# Side-chain swaps in a minibinder against a bacterial surface protein repeat

The target was a bacterial surface protein 26-residue repeat from Eubacteriales, possibly one domain of a larger protein.

Target sequence: MSTFFIPHQYKNLIFVPKNKESINLPEDVINIGDCAFEHCKDLNSISLPEGITSIGFRAFGNCSSLSSIELPGGLTEIERSVFSDCSSLSSIGLPEGLTSIGQYAFSNCSSLSSIELPEGLTEIERDVMWYKKS

Starting minibinder, 69 residues: MKRYLFIRARPVDPEDFENYSDVVALVAVADDPEEPFDEEDIAEGIAALRRDLKGVEFEPEIEVVERDD

The two are predicted to dock like this:
Amino acid sequence: MSTFFIPHQYKNLIFVPKNKESINLPEDVINIGDCAFEHCKDLNSISLPEGITSIGFRAFGNCSSLSSIELPGGLTEIERSVFSDCSSLSSIGLPEGLTSIGQYAFSNCSSLSSIELPEGLTEIERDVMWYKKS
Amino acid sequence: MKRYLFIRARPVDPEDFENYSDVVALVAVADDPEEPFDEEDIAEGIAALRRDLKGVEFEPEIEVVERDD
């Protein structure tokens, strides 16, 4: 009998469609790879699976329509440039376990006026909220 | 019901299977069963796998997955 179900594992997601206003990820996703959502310029909202523990370099780079995001509770680091050029981002929910924020993590997030930092944060790199003057 | 179109890297070398067999590109999510898949999105997904798995010989495998969420 070949009736056994073998679960699919989509742990390491490294690419998504670039022209969607919203994307629902399967709950199996654990790691969002480098640049996975980069240039998703029409993406205005996303709900990240709770099991995600890693979000890579520039994963949401140039998500210029993304207005808000809640980061999953298992993240301890925001890597370099994760939300670089998210110019419509006005609200971000940082997880309580966050201990570091990488360089340029919110660079050119011109709609993001302030961020409430969690108490466990021990490392903030240079130019986290850098703005390009034009 | 949502339909997900994934491209999975299937490494040619067995030593690479452990490290790369669960690396995927999502290239389409269809709420509408009549929405056609865009071949440019598939090509971009394969290109993203080639960049991410630089130096790893693999065969791309297309998977269609149906889920309620």

All structures and binding effects described here were computed, and none was tested by experiment.

## The site

The site lay in loops between target residues 8 and 26. The binder's second strand ran alongside them, with Val24, Leu26 and the preceding loop residue Asp22 making backbone hydrogen bonds to target Asn12, Ile14 and Phe15. The binder's second helix covered target Ile14 and Phe15, while its first and third strands met target Tyr10.

Each mutant carried one swap and was compared with the template, meaning the best design up to that point.

## The tail and the surroundings of target Phe15

Swapping Asp69 to Glu, at the binder's C-terminus, left predicted affinity essentially unchanged. The aspartate had only grazed target Asn24, and the longer glutamate found no steady partner. So marginal a contact probably contributed little, and the starting design remained the template.

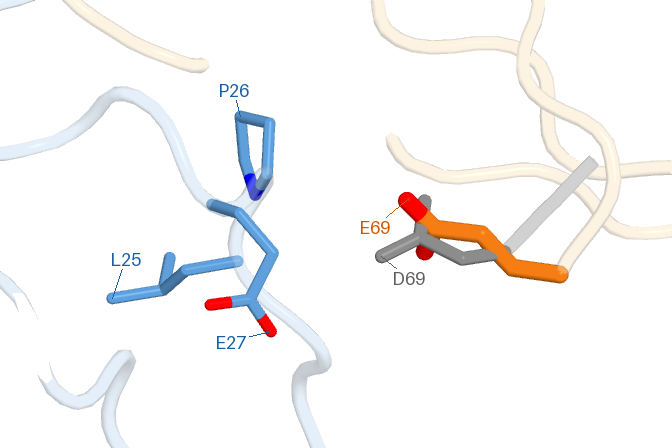
Binder Asp69 to Glu near target Leu25, Pro26 and Glu27, with the old side chain in gray, the new one in orange and target residues in blue. Here and below, any dashes link polar atoms that lie close in one sampled model; the text goes by what most predictions agree on, which may be fewer bonds.

Leu26 to Arg, in the binder's second strand, brought a large predicted loss and was dropped. Leucine had rested against target Pro17 while its backbone bonded to target Phe15. The mutant could not be placed reliably on the target, which suggested that a long, charged side chain suited this nonpolar spot poorly.

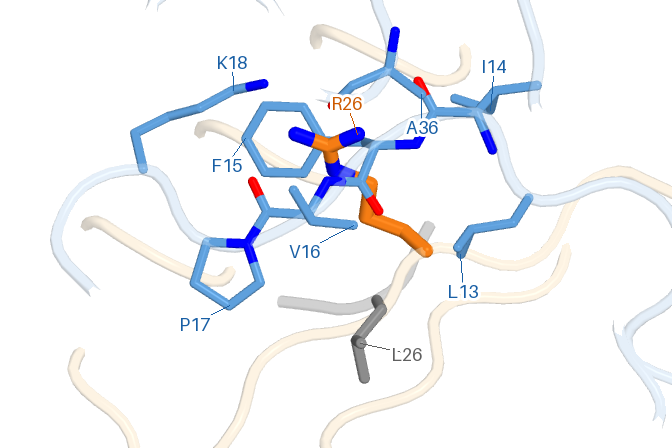
Binder Leu26 to Arg, overlaid on the template's pose, beside target residues 13 to 18 and Ala36.

With Glu44 to Asp in the binder's second helix, predicted binding was about the same, and the template stood. Both acids lay against target Phe15, so the shorter one evidently still reached the ring. A hydrogen bond from binder Glu63 to target Tyr10 disappeared at no apparent net cost.

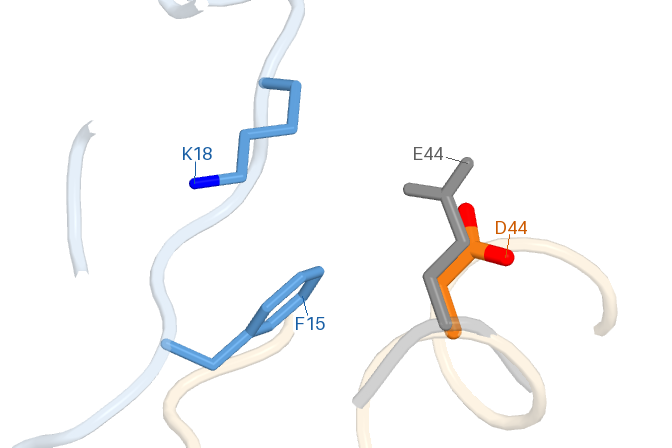
Binder Glu44 to Asp beside target Phe15 and Lys18.

## The strands facing target Tyr10

The mutant with Phe6 to Tyr, in the binder's first strand, was expected to be a stronger binder and became the template. Both rings packed against target Tyr10 and Pro26. Tyrosine's hydroxyl might have suited a partly exposed position, but no new hydrogen bond appeared, and the contacts did not explain the gain.

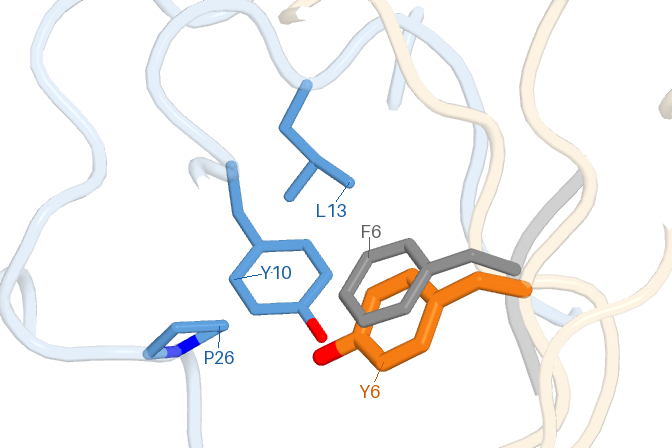
Binder Phe6 to Tyr with target Tyr10, Leu13 and Pro26.

Val65 to Ile, in the binder's third strand, made no appreciable difference to predicted affinity and was not kept. Valine had just brushed target Tyr10, whereas isoleucine, one carbon larger, packed against it. A fuller contact did not by itself make a better design.

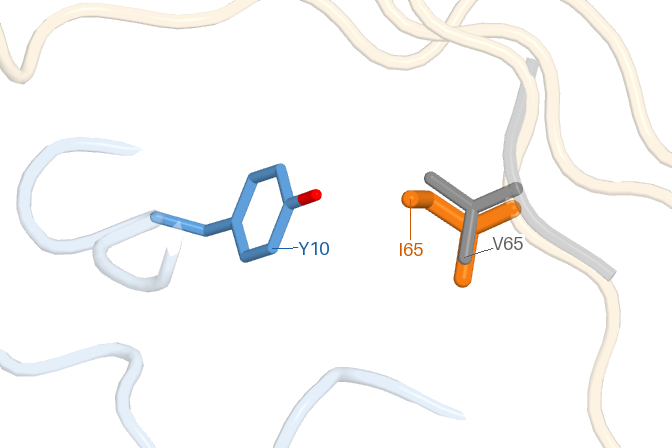
Binder Val65 to Ile next to target Tyr10.

Predicted affinity was much lower with Val24 to Glu in the binder's second strand, so valine stayed. It had nestled against target Tyr10 and Leu13, with backbone hydrogen bonds to target Asn12 and Ile14. The mutant gave no trustworthy model of the complex. Burying a carboxylate among nonpolar groups is costly and could have disrupted the neighboring backbone pairing.

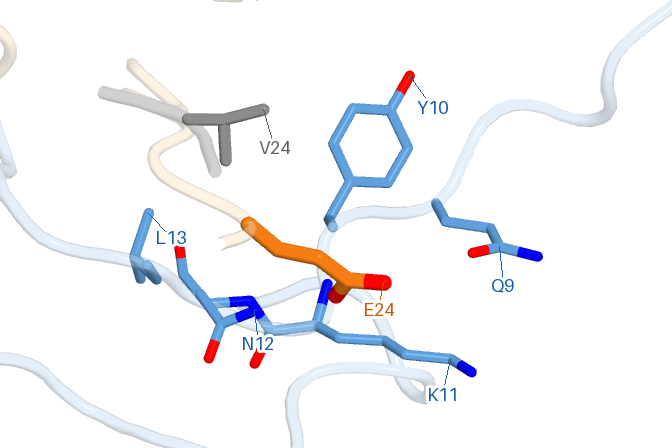
Binder Val24 to Glu, superimposed on the template's pose, with target residues 9 to 13.

## The second strand and its neighbors

The mutant carrying Leu26 to Pro was expected to be a far weaker binder and was set aside. In this template, binder Leu26 touched target Val16 and Pro17 and bonded to the backbone of target Phe15. With proline, the binding arrangement became uncertain. Proline lacks an amide hydrogen and distorts strands, so this result and the arginine one suggested a need for both a regular backbone and a nonpolar side chain.

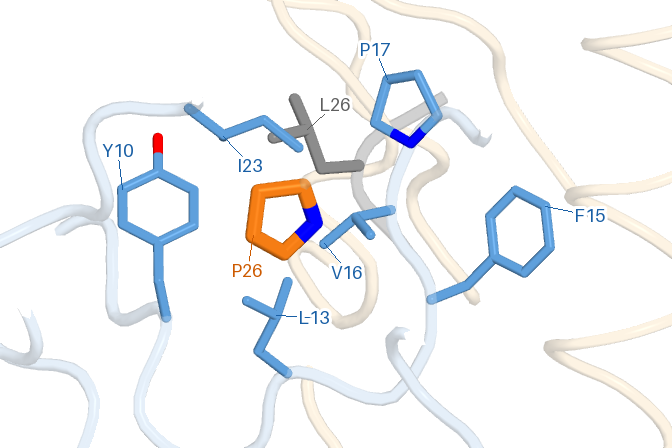
Binder Leu26 to Pro, laid onto the template's pose, among target Tyr10, Leu13, Phe15, Val16, Pro17 and Ile23.

Leu5 to Val, in the binder's first strand, gave a predicted gain and joined Tyr6 in the template. Neither residue made steady contact with the target, although binder Asp41 now packed against target Pro17. Valine favors strands and may have adjusted the binder's internal packing, making the benefit indirect.

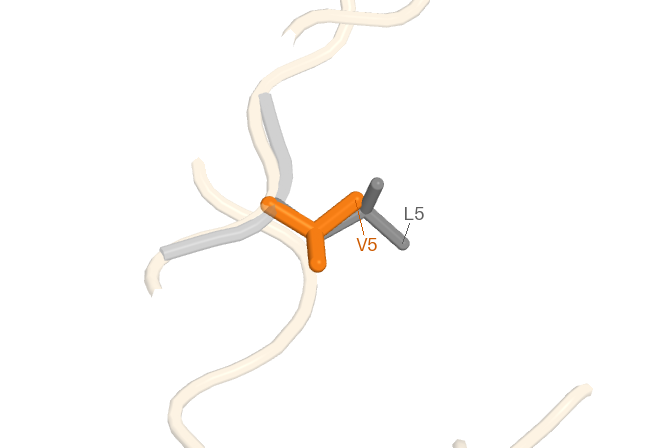
Binder Leu5 to Val, with no target residue close enough to be drawn.

For Val27 to Ser, in the binder's second strand, predicted affinity was lower, and valine was retained. It had packed against target Phe15, whereas the small, polar serine only skimmed target Pro17. Binder Asp41 also lost contact with target Pro17, as did binder Glu63 with target Tyr10. Removing nonpolar surface beside the Phe15 ring probably loosened the fit.

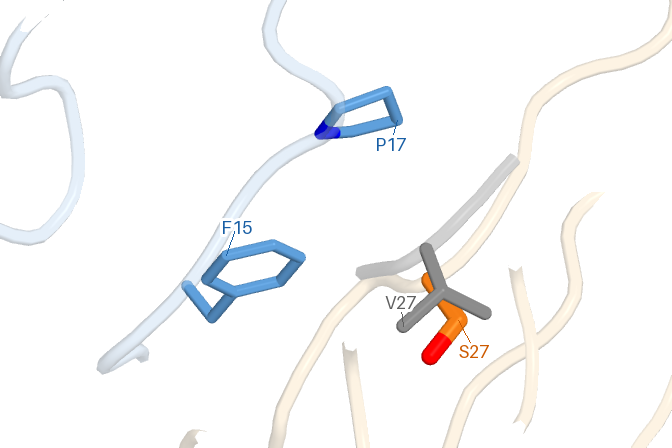
Binder Val27 to Ser near target Phe15 and Pro17.

Farther along that strand, Val29 to Glu produced a predicted loss and was not adopted. The binder's backbone hydrogen bond to target Lys20 survived, and glutamate added a bond to target Asn24, so the contacts alone did not account for the result. The cost of stripping water from a charge, or glutamate's weaker preference for strands, may have outweighed the new bond.

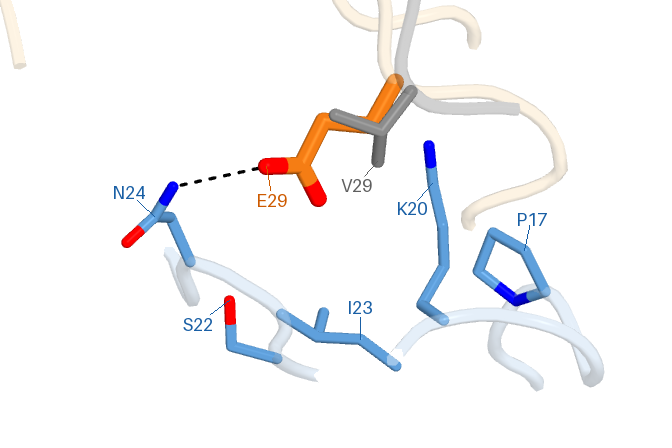
Binder Val29 to Glu with target Pro17, Lys20, Ser22, Ile23 and Asn24.

A large predicted loss followed Val27 to Trp, leaving the template unchanged. Binder Val27 had fitted against target Phe15, but with tryptophan no dependable complex emerged. The bulky indole was probably too large for the space beside the paired backbones.

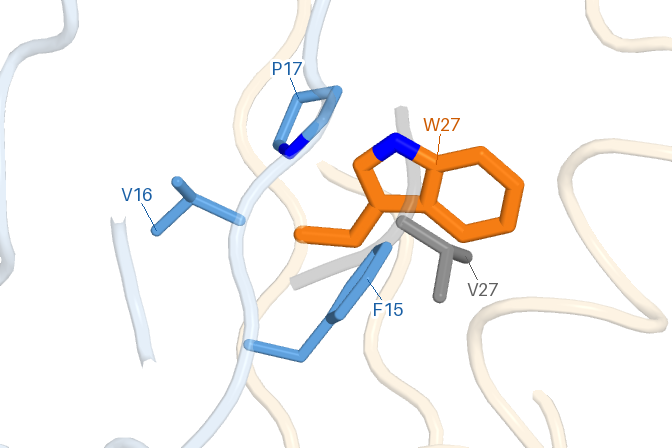
Binder Val27 to Trp, overlaid on the template's pose, beside target Phe15, Val16 and Pro17.

Glu35 to Arg, in a binder loop, was expected to make a weaker binder and was passed over. Glutamate had formed a salt bridge with target Lys20, while arginine had no lasting target contact. Binder Asp22 gained a backbone bond to target Lys11, and binder Asp41 left target Pro17. The likeliest explanation was the charge reversal, which replaced an attraction to the lysine with a like charge.

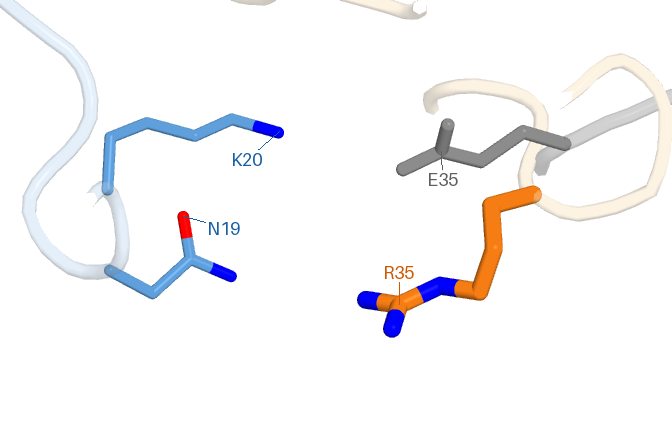
Binder Glu35 to Arg near target Asn19 and Lys20.

Val27 to Leu made predicted affinity much lower and was discarded. Unlike binder Val27, leucine made only glancing contact with target Phe15, and likewise with Pro17. Binder Val65 picked up target Ile6, but binder Tyr6 lost target Pro26, and the hydrogen bonds from binder Arg8 to target Gln9 and from binder Val29 to target Lys20 broke. These scattered changes suggested that the longer side chain, although nonpolar, had shifted the whole binder.

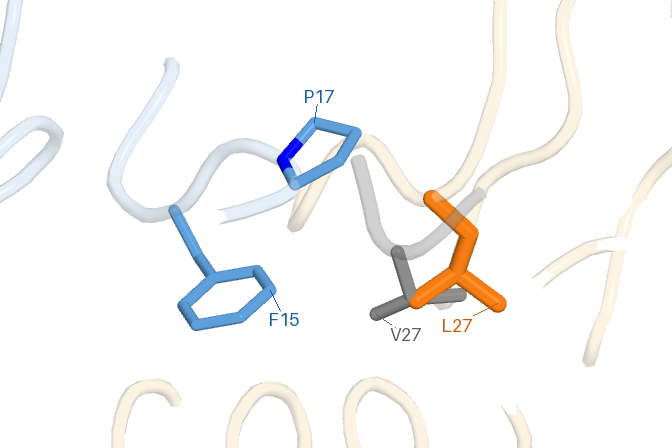
Binder Val27 to Leu beside target Phe15 and Pro17.

## The second helix and the adjoining surface

With Asp41 to Tyr in the binder's second helix, predicted affinity was higher, and this mutant became the template. Aspartate had touched only target Pro17, whereas tyrosine spread across target Phe15, Pro17, Lys18 and Asn19. An aromatic ring can lie against both other rings and the carbon portions of polar side chains. That broader coverage probably outweighed the lost contact between binder Tyr6 and target Pro26.

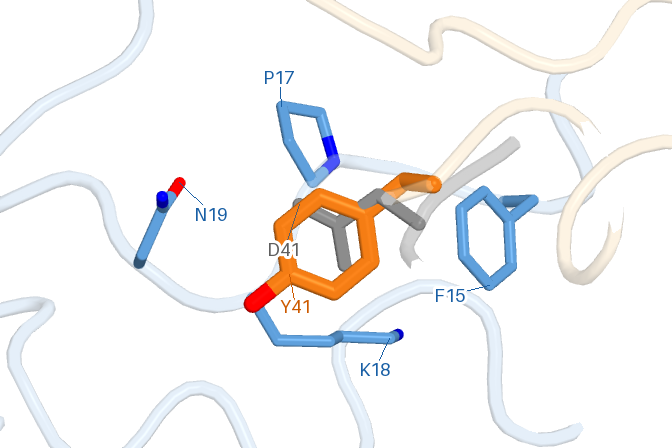
Binder Asp41 to Tyr with target Phe15, Pro17, Lys18 and Asn19.

Repeated on the Tyr41 template, Val27 to Leu again gave a large predicted loss and was not carried forward. Binder Val27 had still packed against target Phe15, and this time the mutant had no well-defined placement. Together with the serine and tryptophan results, this implied that valine's compact, branched shape mattered as well as its nonpolar character.

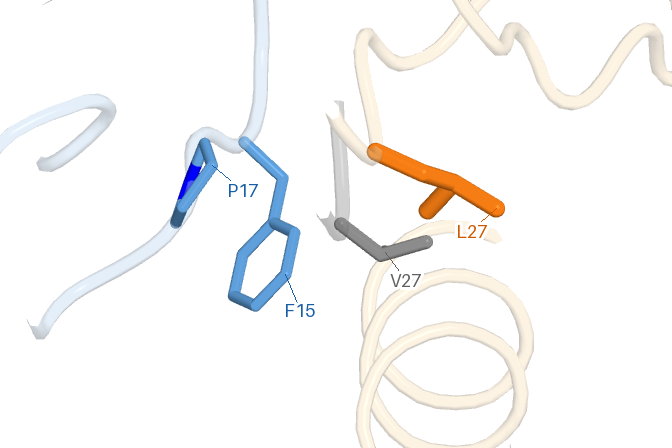
Binder Val27 to Leu in the Tyr41 template, near target Phe15 and Pro17.

## The third strand and target Asn24

The mutant with Arg67 to Leu, in the binder's third strand, was expected to be a weaker binder, so arginine remained. Initially paired with target Asp28, it was by now donating a hydrogen bond to the backbone of target Asn24. Leucine's side chain could not do so and made no stable contact. Binder Tyr4 came to touch target Asn24 while binder Asp69 stopped packing there, an exchange that apparently did not make up for the lost bond.

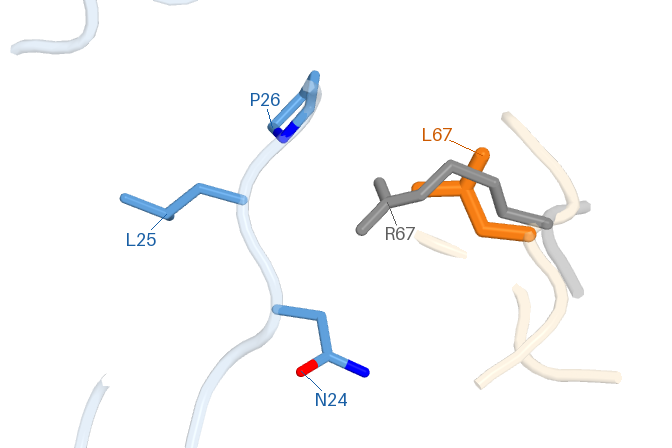
Binder Arg67 to Leu near target Asn24, Leu25 and Pro26.

## What the target wanted from a binder

The best design combined Phe6 to Tyr, Leu5 to Val and Asp41 to Tyr. It showed a large predicted gain over the start, with a confidently modeled interface.

Final sequence: MKRYVYIRARPVDPEDFENYSDVVALVAVADDPEEPFDEEYIAEGIAALRRDLKGVEFEPEIEVVERDD

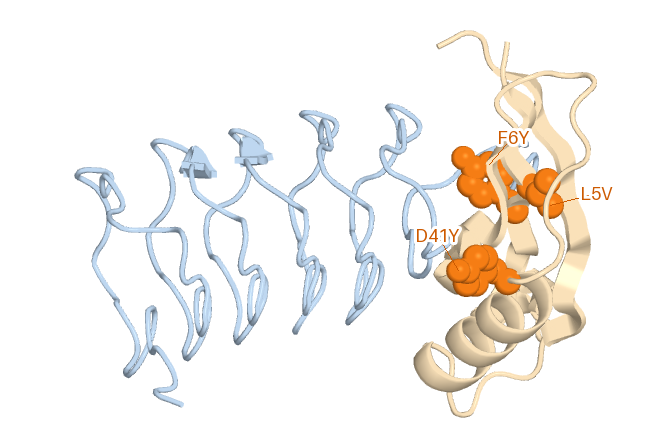
The whole final complex, with the target in pale blue, the binder in pale orange and side chains that differ from the start as orange spheres.

The predictions favored a regular binder strand paired with the backbone of target Asn12 to Phe15 and lined with closely fitting nonpolar side chains. Binder Val24 met target Tyr10 and Leu13, binder Leu26 met target Val16 and Pro17, and binder Val27 met target Phe15. Around this core, they preferred tyrosine at binder position 41 over the target's Phe15 to Asn19 surface, tyrosine at binder position 6 against target Tyr10, and valine at the noncontacting binder position 5.

At the edges, they favored an acid at binder position 35 near target Lys20 and a hydrogen-bond donor at binder position 67 near target Asn24. Conservative swaps at binder positions 44, 65 and 69 mattered little. In the binder's second strand, the predictions argued against glutamate at 24 or 29, arginine or proline at 26, and every tested replacement for Val27, whether smaller or larger.